The target was a Barstar (barnase inhibitor) domain-containing protein from Corynebacterium.

Target sequence: MPTSISVSRIRSLDEFYASVMAQLEPSRSAPRNLDGLADVLREFHVTRINCSSWQLSVADSERVMHVLVDERIALVITP

Starting nanobody, numbered sequentially rather than by an antibody scheme: QVQLVESGGGLVQPGGSLRLSCAASGFTPSFLFTYWVRQPPGKGLEWVSGISHDGNVFIYADSVEGRFTIIRDNDKKMVYLQMTSLKTEDTAVYYCAKGFLDNGKIQILYEGQGTQVTVSS

Predicted starting complex, target first:
């Protein structure tokens, strides 16, 4: 049902996509954009993402946060 | 223009609980986080916790994760820090701040005057 995943050391959007997919189904290709990320998070019923070391720019972070707000997903960061 | 006022500090015994409040006034862009930072006696500032404008992104220092909870109440324009299982090393002046996270670094744009938390037997 609800799924919580943990990723670490996120330095780019592509790295975030890959890390998320690796936690959900490592045999599948990672999403290539934010729409694809949203689709995957919805498909696997992700409700929470824990991240150690979130190192995205403010601009990329804002783009991710908009997706997570729309999908009602919590992001918990430990820098 | 932006004003942040902290309250709720005090003296508490180890293992105790305390809830800090941050009242915000003025306009704040939606990309800003609200942070709690603290300054222990004789030390520099260290960040404690943060929450996004929309309340879905949470930031916690390793030292407080699991013990402190940041809470946003948009109707009241309040952010709280619920502290539990307090330790003597949590003794500090706690500041409410607004800013953003850029490439893993916290950038502070506004901060309040601070509220003292003392954890002592």
């Amino acid at each position: 049902m609800p799924t919580s995943i943990s990723v670490s050391r996120i330095r780019s959007l592509d790295e975030f996509y890959a890390s998320v997919m690796a936690q959900l189904e490592p045999s599948r290709s990672a999403p290539r954009n934010l729409d694809g990320l949203a689709d995957v998070l919805r498909e696997f019923h992700v409700t929470r993402i824990n991240c150690s070391s979130w190192q995205l720019s403010v601009a990329d972070s804002e783009r991710v946060m908009h997706v997570l707000v729309d999908e009602r997903i919590a992001l918990v960061i430990t820098p | 223009q932006v004003q942040l006022v902290e309250s709720g500090g005090g003296l508490v015994q180890p293992g105790g609980s305390l809830r800090l409040s941050c009242a915000a006034s003025g306009f704040t862009p939606s990309f800003l986080f609200t942070y709690w930072v603290r300054q222990p006696p004789g030390k520099g500032l260290e960040w404690v916790s943060g929450i996004s404008h929309d309340g879905n992104v949470f930031i916690y220092a390793d030292s407080v994760e699991g013990r402190f909870t940041i809470i946003r109440d948009n109707d009241k324009k309040m952010v709280y820090l619920q502290m539990t299982s307090l330790k003597t090393e949590d003794t500090a002046v706690y500041y409410c701040a607004k800013g953003f996270l850029d490439n893993g670094k916290i950038q502070i744009l506004y901060e309040g005057q601070g509220t003292q938390v003392t954890v002592s037997s």

All structures and shifts in binding described here were predicted by computation, not measured.

The first candidate, D102Y, replaced a binder aspartate that hydrogen-bonded to the backbone of target Val58. It was predicted to impair binding severely, and the starting design remained the parent. No reliable complex emerged, perhaps because a bulky ring could not stand in for a short polar group so close to the target's main chain.

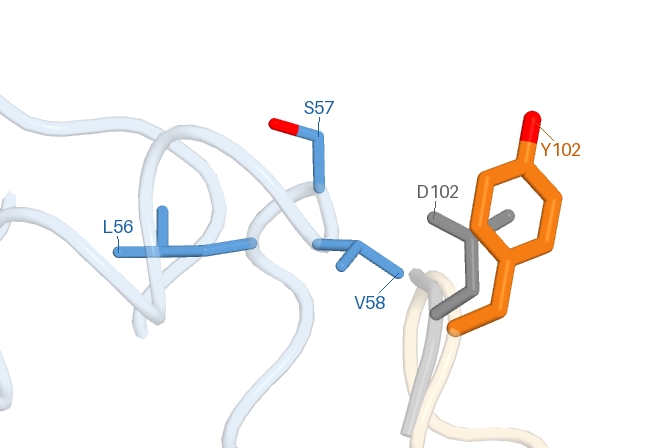
D102Y beside target Leu56, Ser57 and Val58, with the old side chain in gray, the new one in orange and target residues in blue. These views use one predicted model apiece and draw its polar contacts as dashes; the text counts only contacts that most of the models share.

D54Y altered a binder aspartate that rested against Val69, on a target helix. This candidate outperformed the parent in silico and took its place. Tyr54 lay against the same valine, and an aromatic ring probably suited that nonpolar neighbor better than a carboxylate, which is costly to shield from water.

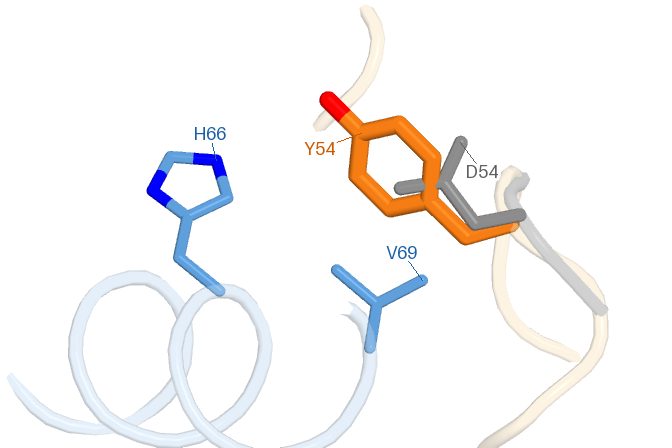
D54Y with target His66 and Val69.

Next came N56D. Binder Asn56 leaned on target Val69, hydrogen-bonded to the backbone of Ile73 and paired its own main chain with that of Leu75. The change was predicted to diminish binding sharply, and the nanobody could no longer be placed with confidence. Aspartate has nearly the same shape but adds a charge and lacks the amide NH2, the likely donor to Ile73.

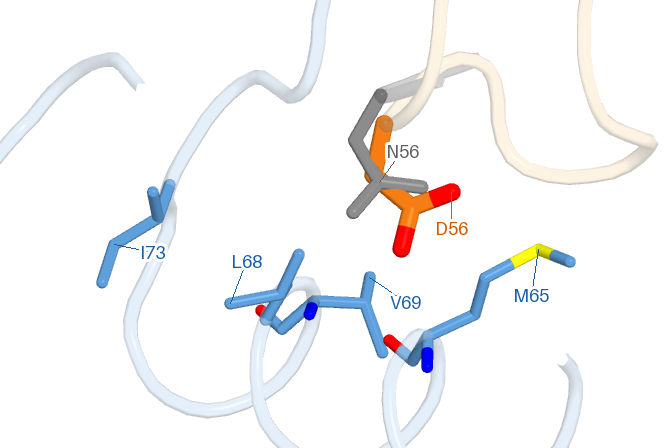
N56D laid onto the parent's pose, near target Met65, Leu68, Val69 and Ile73.

L101M exchanged a binder leucine that only grazed target Trp54, Leu56, Val58 and Ile77. It was predicted to boost binding and was carried forward alongside Tyr54. Met101 brushed target Trp54, Leu56, Ser57, Val58 and Pro79, while binder Asp102 stopped packing against Val58. The contacts stayed light, but a flexible, unbranched chain may have followed this surface more easily.

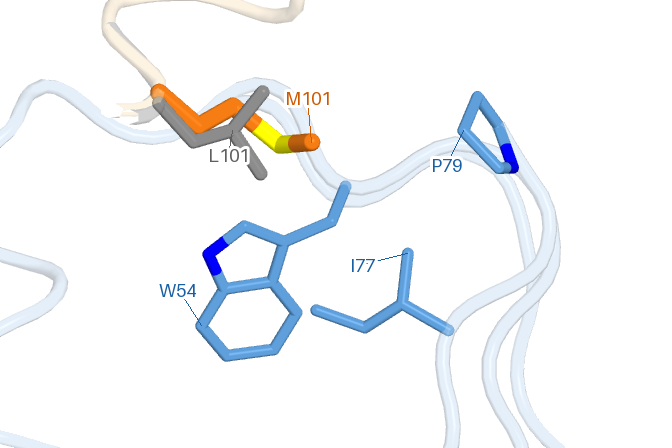
L101M among target Trp54, Ile77 and Pro79.

In F31K, lysine replaced a binder phenylalanine lying against Glu62 on the target helix. Predicted binding was essentially unchanged, so the parent was kept. Lys31 retained the packing and formed a salt bridge with Glu62, binder Tyr54 gained a hydrogen bond to that glutamate, and Asp102 again packed against target Val58. The cost of desolvating the charges may have cancelled these gains.

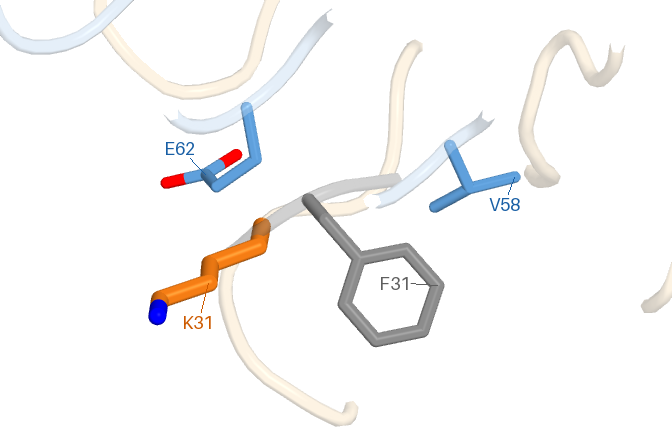
F31K next to target Val58 and Glu62.

F58L changed a binder residue that ran alongside a target strand, with main-chain hydrogen bonds to Leu75 and Ile77 and packing against Val76. The candidate underperformed in silico. Leu58 preserved all of these contacts, although binder Tyr54 lost packing it had made against target His66 in the parent. The broader phenyl ring may have covered the strand better.

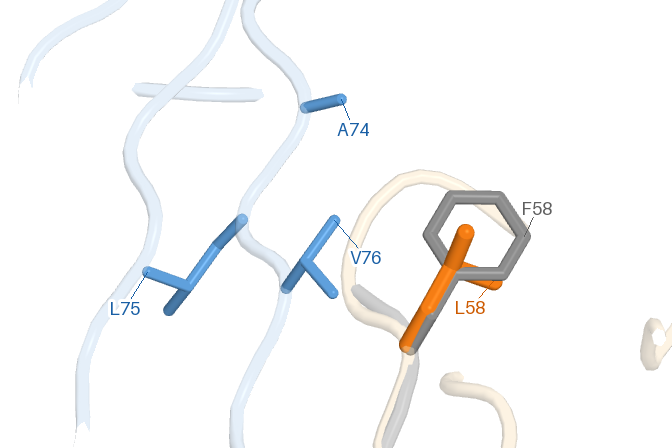
F58L along target Ala74, Leu75 and Val76.

Binder Gly104, in faint contact with the target loop at Trp54, Gln55 and Leu56, acquired a side chain in G104K. This was predicted to impair binding greatly, and no dependable arrangement of the two proteins was found. There may have been no room for a side chain, or the binder loop may have needed backbone angles that favor glycine.

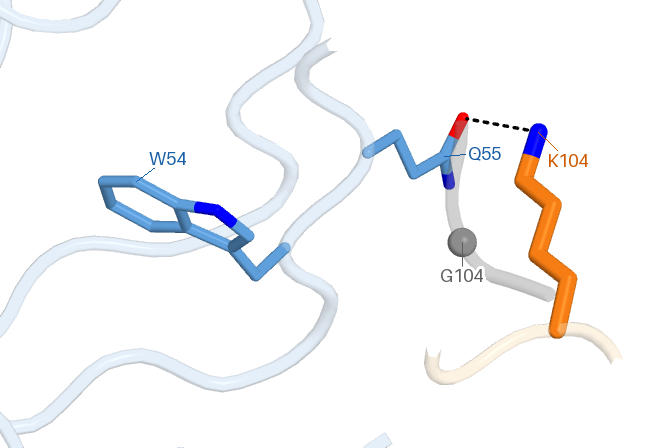
G104K near target Trp54 and Gln55.

Y54D restored the binder's original aspartate where, in the current parent, tyrosine hydrogen-bonded to target His66 and packed against both His66 and Val69. It underperformed in silico by a wide margin. Asp54 kept only the Val69 contact, which suggested that tyrosine's reach along the helix mattered as well as its nonpolar face.

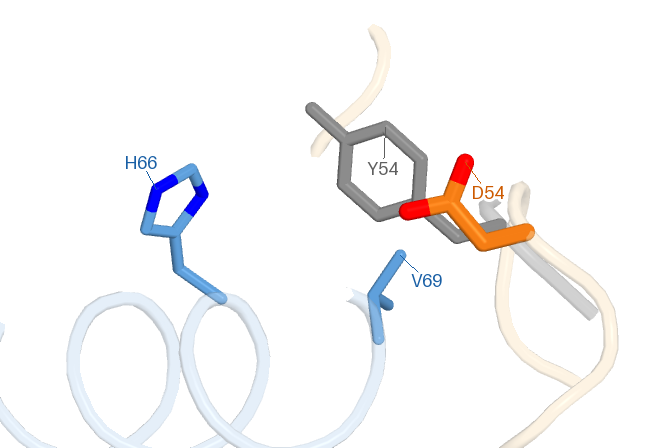
Y54D with target His66 and Val69.

G104Y put an aromatic ring on the binder glycine that skimmed target Trp54, Gln55 and Leu56. It was predicted to diminish binding drastically and gave no trustworthy complex. That lysine and tyrosine fared alike pointed to limited space or backbone geometry more than to charge.

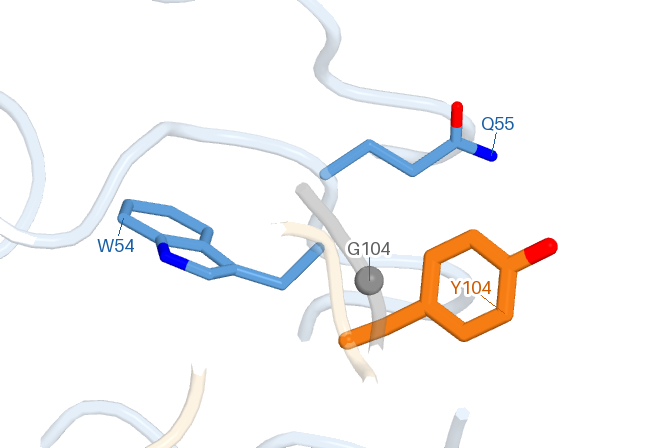
G104Y beside target Trp54 and Gln55.

V57Y enlarged a binder valine that sat against both Met65 of the target helix and Leu75 of the strand. In silico, this candidate badly underperformed the parent. Its placement was too uncertain to read contacts from, but a site that accommodated a compact valine was plausibly too tight for tyrosine.

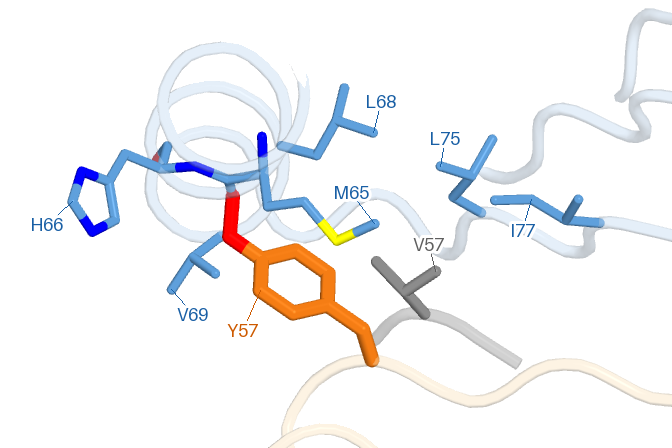
V57Y amid target Met65, His66, Leu68, Val69, Leu75 and Ile77.

With N56S, the binder asparagine that touched target Val69 and bonded to the backbones of Ile73 and Leu75 became a serine. The change was predicted to impair binding heavily. Ser56 held only the main-chain bond to Leu75, presumably being too short for the rest, and binder Tyr54 lost its packing against target His66. New contacts from binder Val57 to target Ile77 and from binder Phe58 to target Ala74 did not compensate.

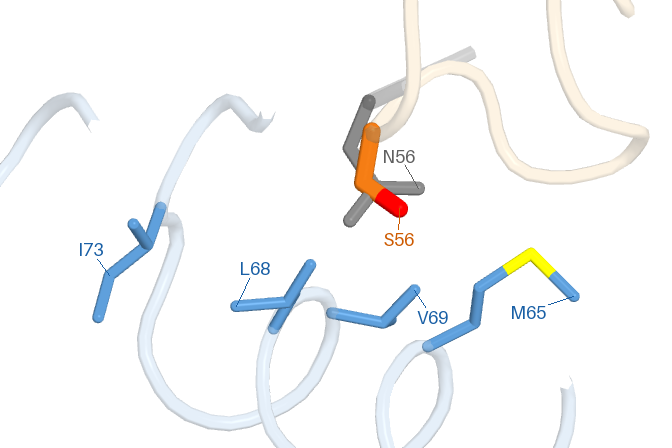
N56S near target Met65, Leu68, Val69 and Ile73.

D102L swapped the binder aspartate bonded to the backbone of target Val58 for a nonpolar residue of similar size. It was predicted to diminish binding steeply, leaving no well-defined binding mode. Since leucine is much smaller than tyrosine, the lost side-chain hydrogen bond or charge seemed a better explanation than bulk alone.

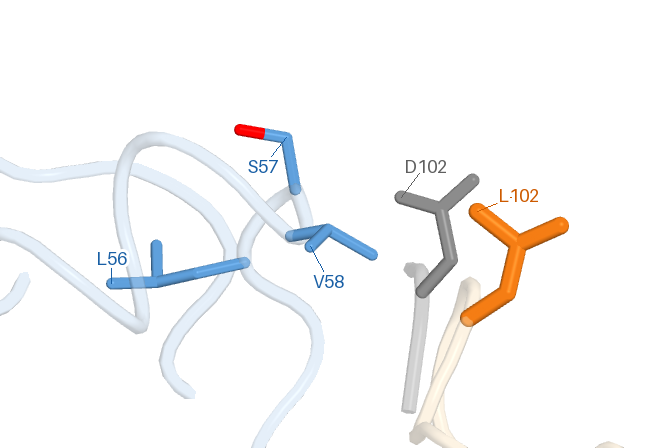
D102L beside target Leu56, Ser57 and Val58.

M101V shortened the binder methionine that lightly touched target Trp54, Leu56, Ser57, Val58 and Pro79. The candidate greatly underperformed in silico. Val101 kept just a glancing contact with Val58, although binder Asp102 regained its packing there. The order of methionine, then leucine, then valine suggested that reach mattered at this position.

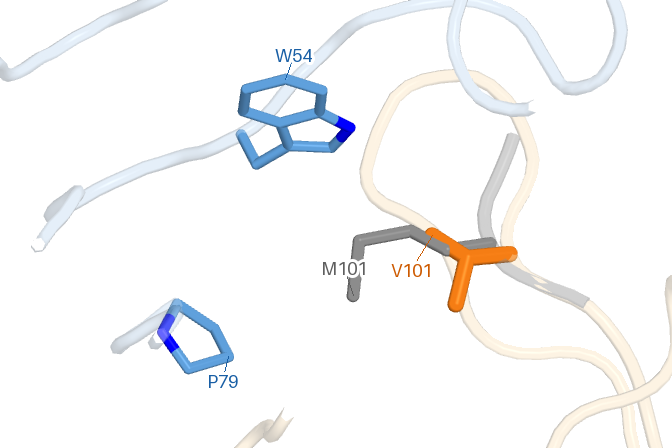
M101V with target Trp54 and Pro79.

In D102W, tryptophan took the place of the binder aspartate that hydrogen-bonded to the main chain of target Val58. This was predicted to impair binding profoundly, and the complex could not be modelled reliably. Like tyrosine and leucine, the indole probably could not reproduce the interaction of a small carboxylate.

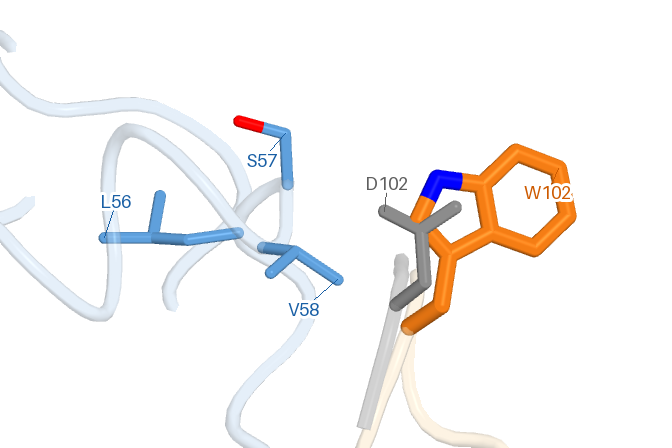
D102W next to target Leu56, Ser57 and Val58.

S52N altered a binder serine that had no consistent contact with the target. The change was predicted to improve binding, and this candidate became the parent. Asn52 just reached target Met65. It may have filled a little space beside the helix, but so faint a contact did not fully explain the gain.

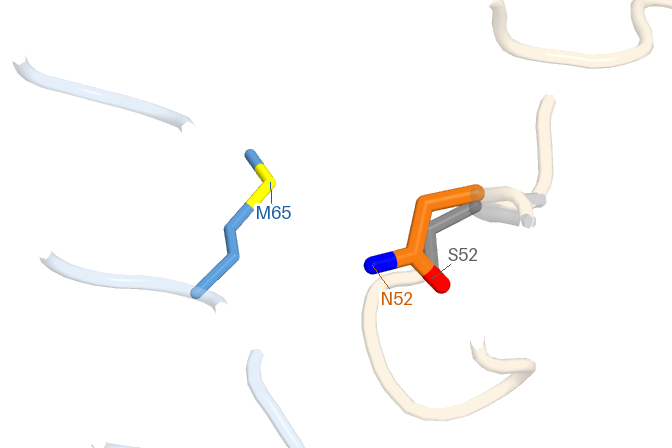
S52N with target Met65.

N56F introduced a phenyl ring where binder Asn56 met target Val69 and bonded to the backbones of Ile73 and Leu75. It underperformed the parent severely in silico. Phe56 packed against target Val69, Arg72 and Ile73 and kept the main-chain bond to Leu75, but lost the hydrogen bond to Ile73. As with aspartate and serine, the missing amide was the likely cause, and wider packing was no substitute.

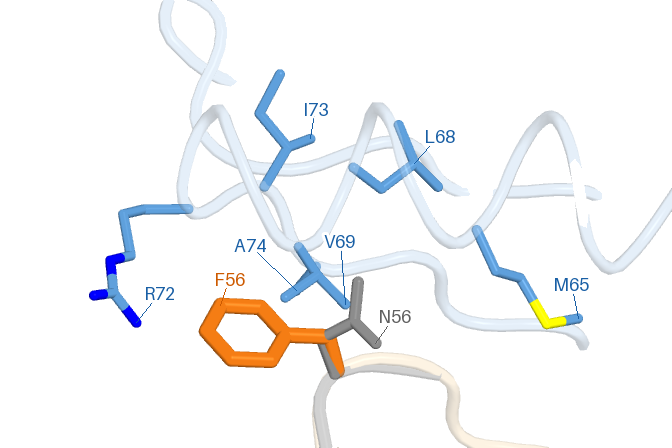
N56F among target Met65, Leu68, Val69, Arg72, Ile73 and Ala74.

The best design overall carried S52N/D54Y/L101M and far outperformed the starting nanobody in silico, with a confidently modelled interface.

Its sequence: QVQLVESGGGLVQPGGSLRLSCAASGFTPSFLFTYWVRQPPGKGLEWVSGINHYGNVFIYADSVEGRFTIIRDNDKKMVYLQMTSLKTEDTAVYYCAKGFMDNGKIQILYEGQGTQVTVSS

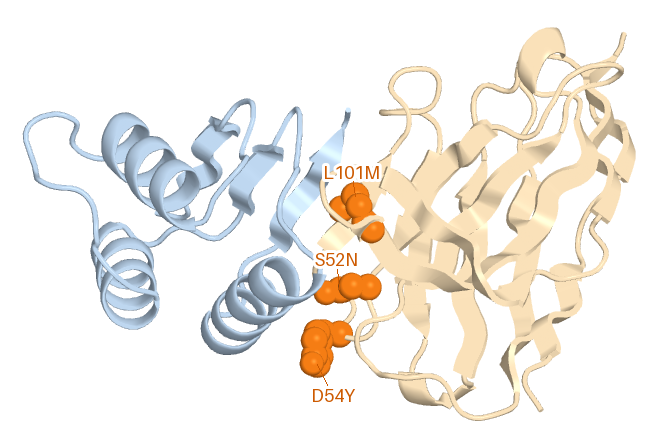
The whole final complex, with the target in pale blue, the binder in pale orange and the side chains that differ from the start as orange spheres.

Taken together, the predictions favored a binder that paired its main chain, at Asn56, Phe58 and Tyr60, with the target strand at Leu75 and Ile77. Within that binder segment they preferred asparagine at 56 to bond to the backbone of target Ile73, a compact valine at 57, and phenylalanine over leucine at 58. Facing the target helix, they favored tyrosine at binder position 54 and asparagine at 52, whereas a salt bridge from position 31 brought no net benefit.

Along target Trp54 to Val58, the preferred binder loop had a long, flexible methionine at 101, aspartate at 102 and glycine at 104, with the untested Asn103 also bonding to the target backbone. The predictions argued against large side chains at binder positions 57 and 104, aspartate at 54, a short side chain at 101, and trading the hydrogen-bonding groups at 56 and 102 for hydrophobic bulk.